Student: A tryptophan stands out in the site on this target, the response regulator receiver domain protein from Roseimaritima ulvae. The binder is an 81-residue minibinder.

Target sequence: MVTNRVVRTVIVDAQLDAYRALPLGEAESSGLTLLDSGRAALQHSAIEPIEQWLINIHLPDMSGLELFRMLHTRHPKARFVLVGDVYQAEEERQTRTWGAAGYLCKPPQAWWLEPLQAEQRSDDGHPGISKPQSASPHRRQQS

Starting binder: MSRKLTAVLRRVKDPNGEERYRVEFYLDDELLSQIELDGDVSEEEIAEAIRDHAEMLKAMKLGADVELTVEDDLELPVELR

Predicted structure:
């Protein structure tokens, strides 16, 4: 049975028409806010808690990676996905290094906005020597 | 049970006629994602991009029980598999 939970999602992208054209269900549509700048995103984040952010790296007023870092610091439990207009390996690497949940490239797909259920337990940290505060600090277990 | 993520590598042309690579990622028979790379990237760079993007898709949506298979019209190094 599919959950009907509404996940509050914000998309930050200067080109919003492709997202408006997606064939979204009611739950996805009702939880979706579209913003066209980093400043708008920062203002919005101060008003209500957002569970998921999709942020285009190329925003008109700031880098989406810089926006991600600012928002991530204030909202460490929110899920962040970075969006590229065209695939760039460096952007995917930076996204992973900085601890975002993922990197996707246009054109947008409806599944981008589904409630993400593939949250991995950060678990035993096998691949994670990455910089983020990986959930690999299993000090409690290894005392 | 393992599902298969298939990366299909193709050579394509951009609107300016310059050659590029496109990788289409299918989960079973459904197109899930695609990326494009400059035509001048090395085979090692192509392999790395495919593996990195597949790992990202696993982390975002697919979970750990997904095996990557690469199919191509090109002669790529075996280690892409």
């Amino acid at each position: 049975m599919v959950t009907n939970r509404v996940v509050r999602t914000v998309i930050v992208d200067a080109q919003l028409d492709a997202y408006r054209a997606l064939p979204l269900g009611e739950a996805e549509s009702s939880g979706l806010t579209l913003l066209d700048s980093g400043r708008a995103a920062l203002q919005h984040s101060a008003i209500e808690p957002i569970e998921q952010w999709l942020i285009n790296i190329h925003l008109p007023d700031m880098s989406g990676l810089e926006l991600f870092r600012m928002l991530h610091t204030r909202h460490p439990k929110a899920r962040f996905v970075l969006v590229g207009d065209v695939y760039q390996a460096e952007e995917e690497r930076q996204t992973r290094t900085w601890g975002a949940a993922g990197y996707l490239c246009k054109p947008p797909q409806a599944w981008w906005l589904e409630p993400l259920q593939a949250e991995q337990r950060s678990d035993d940290g096998h691949p994670g020597i990455s910089k983020p505060q990986s959930a690999s600090p299993h000090r409690r277990q290894q005392s | 049970m393992s599902r298969k993520l298939t990366a299909v590598l193709r050579r394509v042309k951009d609107p300016n006629g310059e050659e590029r690579y496109r990788v289409e990622f299918y989960l079973d028979d459904e197109l899930l994602s695609q990326i494009e790379l400059d035509g001048d990237v090395s085979e090692e760079e192509i392999a790395e991009a495919i593996r990195d993007h597949a790992e990202m898709l696993k982390a975002m949506k697919l979970g750990a029980d997904v095996e990557l298979t690469v199919e191509d019209d090109l002669e790529l190094p075996v280690e892409l598999r």

How do they meet?

Tutor: Every structure and outcome here is computed, and none has been checked by experiment. That tryptophan is the target's W111. Binder L32, on strand 3, lies against it and makes a backbone hydrogen bond to it, while L57 and K61 reach it from helix 1. Binder M56 and M60 cover the target's strand surface around G102, and I35, L37 and A49 gather around target Y87. Binder H53 hydrogen-bonds to target E92, and K61 forms a salt bridge with target E114.

Student: What does M56L do?

Tutor: Predicted affinity falls, so the starting design remains the running best. In helix 1, M56 rests on the target's G102 and Y103. The leucine design has no reliable placement, so its contacts are unknown. Leucine is also hydrophobic, but it branches where methionine is slim and flexible, and that shape may fit poorly here.

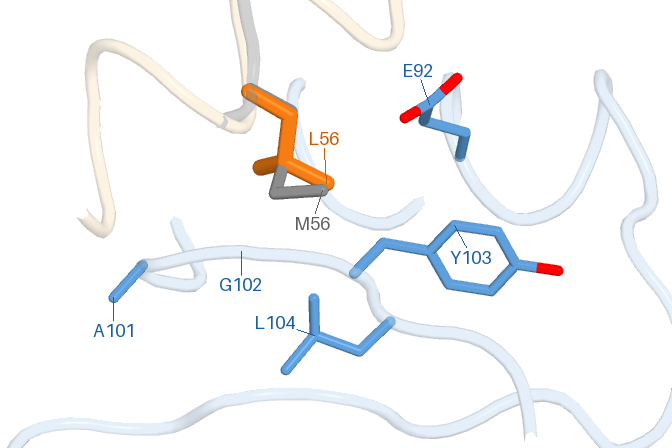
M56L laid onto the earlier pose near target G102 and Y103, with the old side chain gray, the new one orange and target residues blue. Only one of the repeated predictions is pictured each time, with dashes for its possible hydrogen bonds; the text goes by what most predictions agree on, which may be fewer bonds.

Student: And R20I/L57K?

Tutor: That is expected to be a much weaker binder, and it is dropped. R20, on strand 2, only grazes target V86, whereas L57 sits against W111. The variant cannot be placed with confidence. I suspect the charge introduced at a hydrophobic contact, but the paired swaps prevent assigning blame.

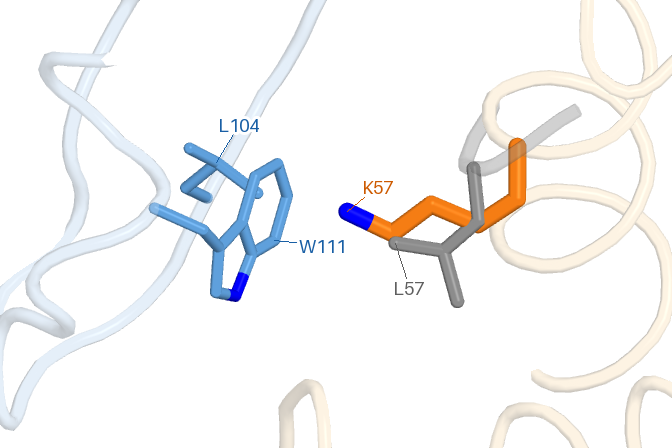
L57K laid onto the earlier pose beside target L104 and W111.

Student: How does K58I fare?

Tutor: Predicted affinity rises, making this the running best. K58, in helix 1, has no persistent target contact, and isoleucine merely brushes G128 in the target's tail. The binder also shifts position. Better seating may contribute, but so faint a contact doesn't explain the gain.

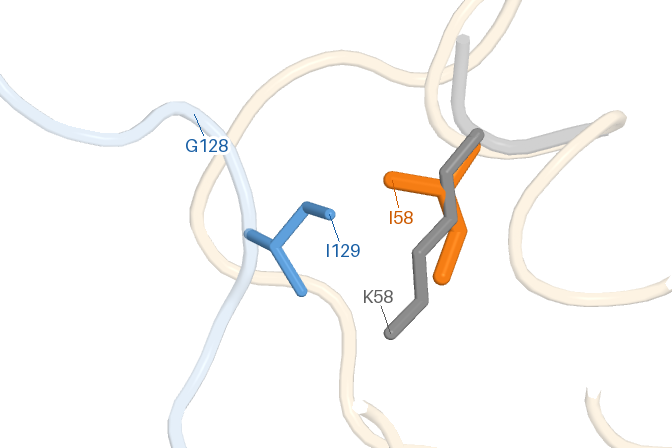
K58I near target G128 and I129, with the old binder laid onto the new pose.

Student: What about S33N on top of that?

Tutor: It is predicted to stabilize the complex, and it is carried forward with K58I. The serine on strand 3 has no lasting contact. Asparagine lies against target L104 and C105 and hydrogen-bonds to the C105 backbone. As the binder resettles, its L31 meets target Q109, L32 gains a backbone hydrogen bond to W112, and I35 reaches C105. The longer amide side chain probably reaches a backbone group that serine cannot, helping to seat the strand.

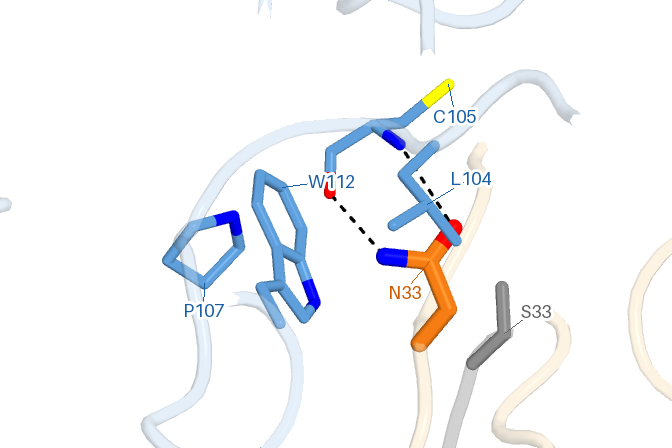
S33N beside target L104, C105, P107 and W112.

Student: What happens with L37H?

Tutor: Predicted affinity decreases, so leucine stays. Both side chains lie against target Y87 from strand 3, so no lost contact accounts for this. Histidine is more polar and rigid, and may be a poorer partner for the tyrosine ring.

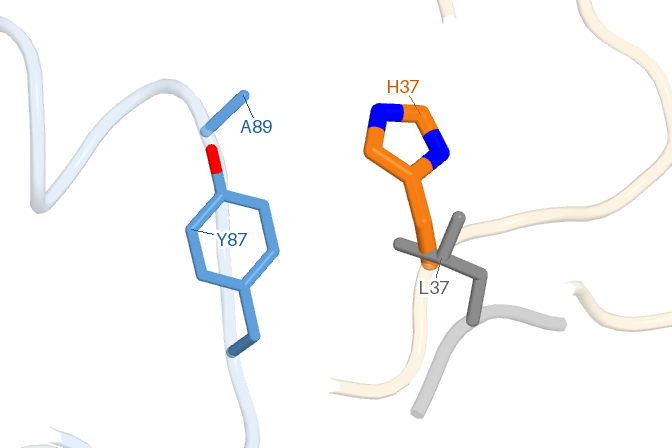
L37H next to target Y87 and A89.

Student: And K61V?

Tutor: Predicted affinity holds about level, and the running best stands. Valine keeps this helix position's contact with W111 but gives up the salt bridge to target E114. The binder moves, and its H53 no longer lies against target E92. The salt bridge appears dispensable, perhaps because exposed charges are already well served by water.

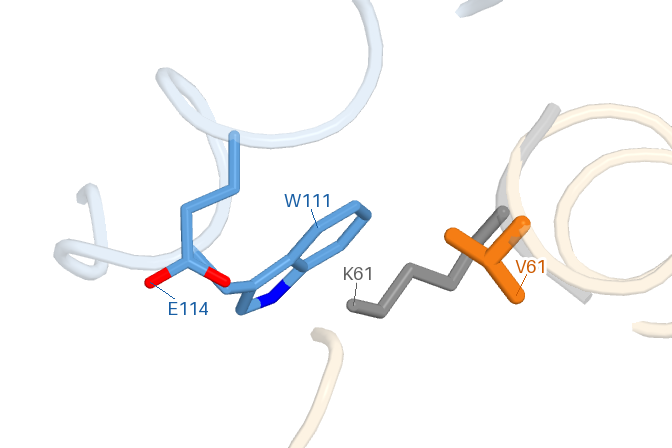
K61V with target W111 and E114.

Student: What comes of L37D?

Tutor: It is expected to be a weaker binder and is set aside. Where leucine rests on target Y87, the short, charged aspartate hardly reaches it. The pose changes too, and binder M60 loses target G102. Together with histidine, this suggests that position 37 suits a nonpolar side chain.

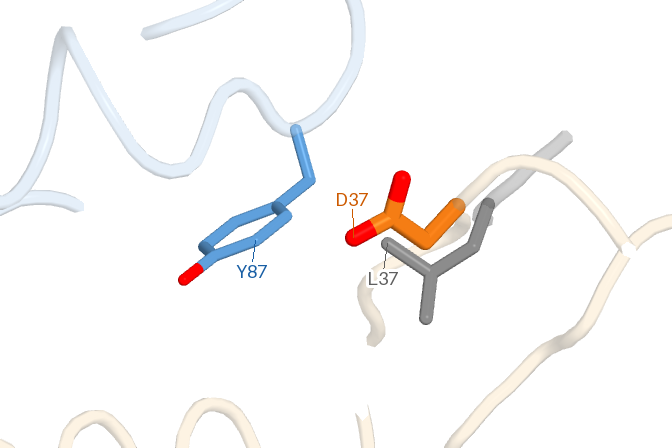
L37D beside target Y87.

Student: How about L32Y/D65T?

Tutor: Predicted affinity falls sharply, and neither swap is kept. Tyrosine still touches W111, but the backbone hydrogen bonds from position 32 to target W111 and W112 disappear. The binder shifts, and its K61 comes off W111. Loop position 65 has no regular target contact before or after. The bulky ring may pry strand 3 away, though D65T could contribute through the binder's own fold.

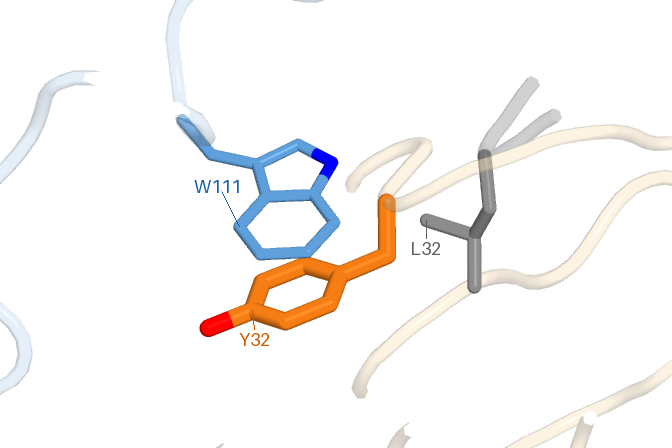
L32Y against target W111.

Student: What does L32I give?

Tutor: Predicted affinity is essentially unchanged, so L32 remains. Isoleucine keeps the side-chain contact with W111 and the backbone hydrogen bond to W112, but loses the one to W111. In the adjusted pose, binder K61 hydrogen-bonds to the backbones of target W111 and E114 and touches L116. These gains may offset the loss, and a similarly sized aliphatic residue seems acceptable.

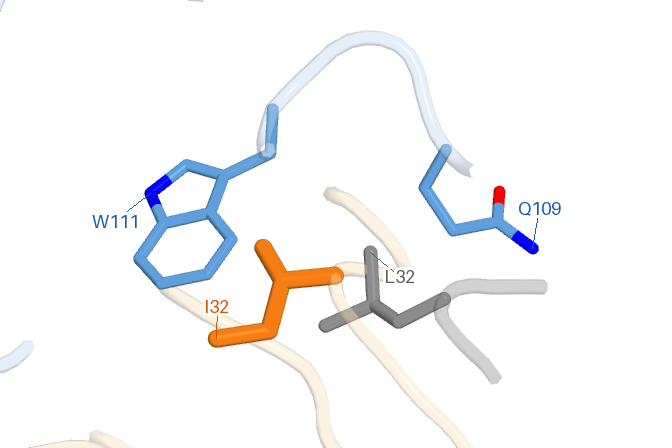
L32I near target Q109 and W111.

Student: And E36D/A59D?

Tutor: Predicted affinity increases, and both swaps join the running best. On strand 3, E36 skims target Y87, and aspartate skims both V86 and Y87. In helix 1, A59 only grazes target I129, whereas D59 forms a salt bridge with target R96. Binder H53 no longer lies snugly against E92. The new charge pair is a plausible source of the gain, but neither swap is tested alone.

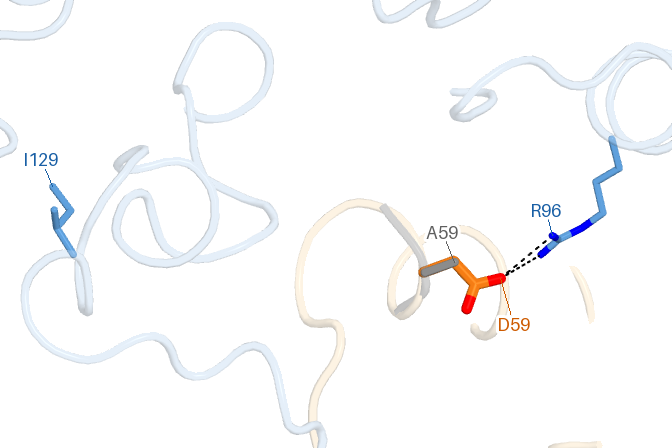
A59D with target R96 and I129.

Student: What about L57R?

Tutor: It is predicted to destabilize the complex severely, and it is discarded. Leucine lies against W111, while the arginine design has no trustworthy pose. Arginine can stack on tryptophan, but here a long, charged side chain probably cannot replace a compact hydrophobic one. This single swap shows that position 57 is sensitive, and strengthens the suspicion about L57K.

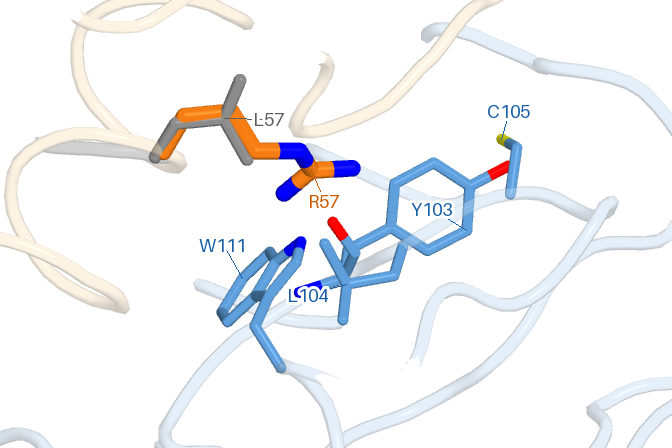
L57R laid onto the earlier pose among target Y103, L104, C105 and W111.

Student: How does L9V/E55Q turn out?

Tutor: There is no real change in predicted affinity, and the pair isn't adopted. Position 9, on strand 1, stays clear of the target, and position 55, in helix 1, only brushes target R96 as either residue. Binder N33 loses its close fit against C105, at no evident cost. The E55 charge seems too peripheral to matter much.

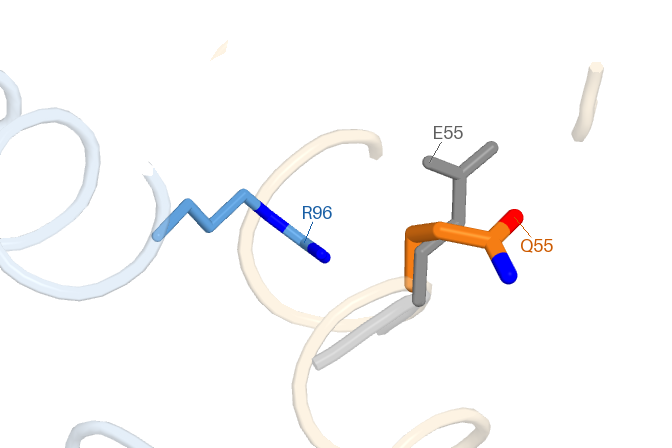
E55Q near target R96.

Student: And D52A/M60L?

Tutor: Predicted affinity stays about the same, as does the running best. Both positions are in helix 1. Alanine removes a negative charge close to target E92 and scarcely touches that residue. M60 covers target V81, G102 and L104, while leucine covers A101, G102, L104 and L116 and makes a backbone hydrogen bond to R79. Binder H53 settles against E92 again, but M56 loses the contacts it has by now with E92 and R96. It looks like an even trade.

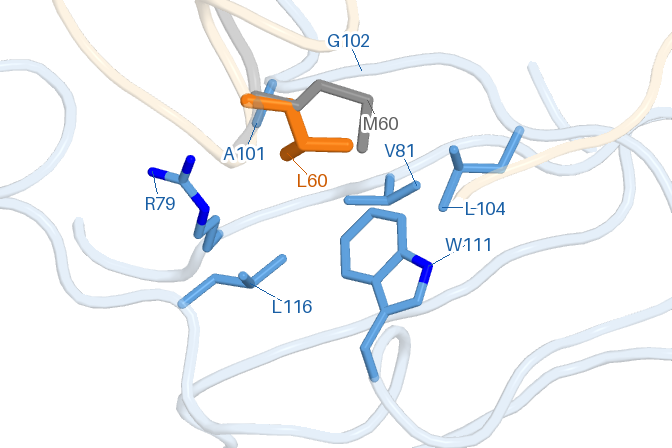
M60L among target R79, V81, A101, G102, L104, W111 and L116.

Student: What does M60L do alone?

Tutor: The complex is predicted to be about as stable as before, so methionine stays. Leucine again makes the backbone hydrogen bond to target R79, and now touches A101, L104 and W111. With the binder repositioned, H53 and M56 trade contacts as before, and D52 moves away from E92. This patch seems to accept either hydrophobic residue, and adding D52A brings no clear benefit.

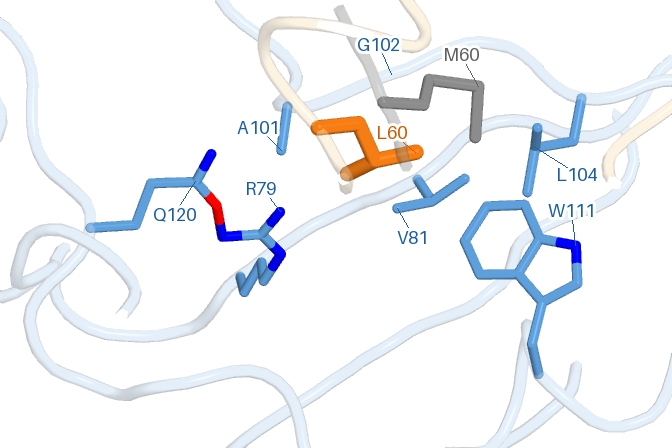
M60L with target R79, V81, A101, G102, L104 and W111.

Student: What happens with D52A/M56G?

Tutor: Predicted affinity hardly moves, and neither swap is retained. Alanine again removes the like charge beside target E92. M56 spans target E92, R96, G102 and Y103, whereas glycine only grazes R96. The binder shifts, with H53 gaining contact with E92 and leaving Y87. The contacts don't explain why losing so much side chain costs so little.

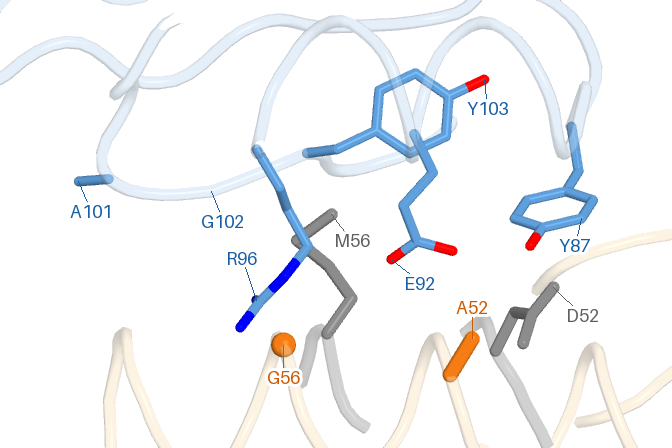
M56G and D52A near target Y87, E92, R96, G102 and Y103.

Student: And M56G by itself?

Tutor: It is expected to bind about as well as the running best, which stands. Glycine gives up the same contacts, so D52A is not needed to compensate. In the shifted pose, binder D52 leaves target E92 and gains a backbone hydrogen bond to R96, H53 lies against E92, and D59 loses its salt bridge. Neighbors may make up for the missing methionine. The trouble with M56L may therefore be leucine's shape, although that swap is made in the starting design.

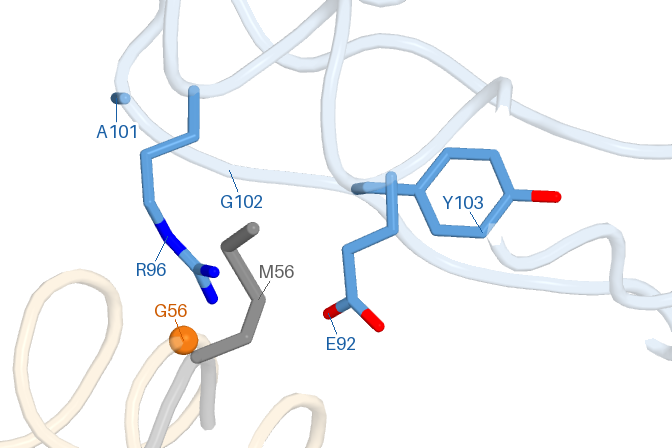
M56G beside target E92, R96, A101, G102 and Y103.

Student: What about S2K?

Tutor: Predicted affinity is much the same, and serine stays. This loop position near the binder's N-terminus makes no sustained target contact with either side chain. The pose moves, but the added charge finds no partner on the target.

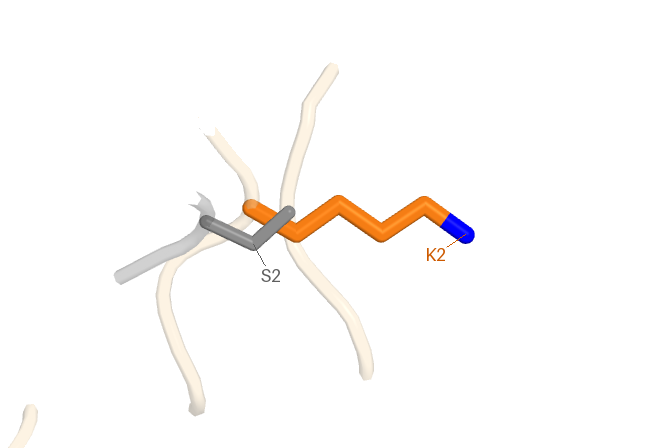
S2K, with no target residue close enough to be drawn.

Student: Which design is best overall?

Tutor: The one carrying S33N/E36D/K58I/A59D. It is expected to be a far stronger binder than the start, and its interface is predicted with confidence.

Final binder: MSRKLTAVLRRVKDPNGEERYRVEFYLDDELLNQIDLDGDVSEEEIAEAIRDHAEMLIDMKLGADVELTVEDDLELPVELR

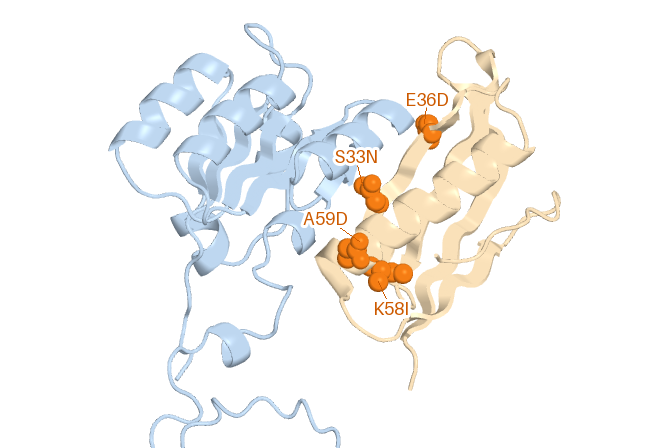
The whole final complex, with the target pale blue, the binder pale orange and the side chains that differ from the start as orange spheres.

Student: So what does this target want from a binder?

Tutor: The predictions favor aliphatic side chains around target W111: leucine at binder position 57, and leucine or isoleucine at 32, with backbone hydrogen bonding preserved. They favor asparagine at 33 to reach the target's C105 backbone, leucine at 37 against Y87, and methionine or leucine at 60 over L104. Binder I35 and H53 also carry contacts, though neither is varied. Isoleucine at 58 is favored for unclear reasons, and aspartate at 59, facing target R96, is favored in combination with D36.

Binder position 61 can do without its charge, and 56 accepts methionine or glycine. The predictions argue against positive charge at 57, polar or charged residues at 37, leucine at 56 and, less certainly, a bulky aromatic ring at 32.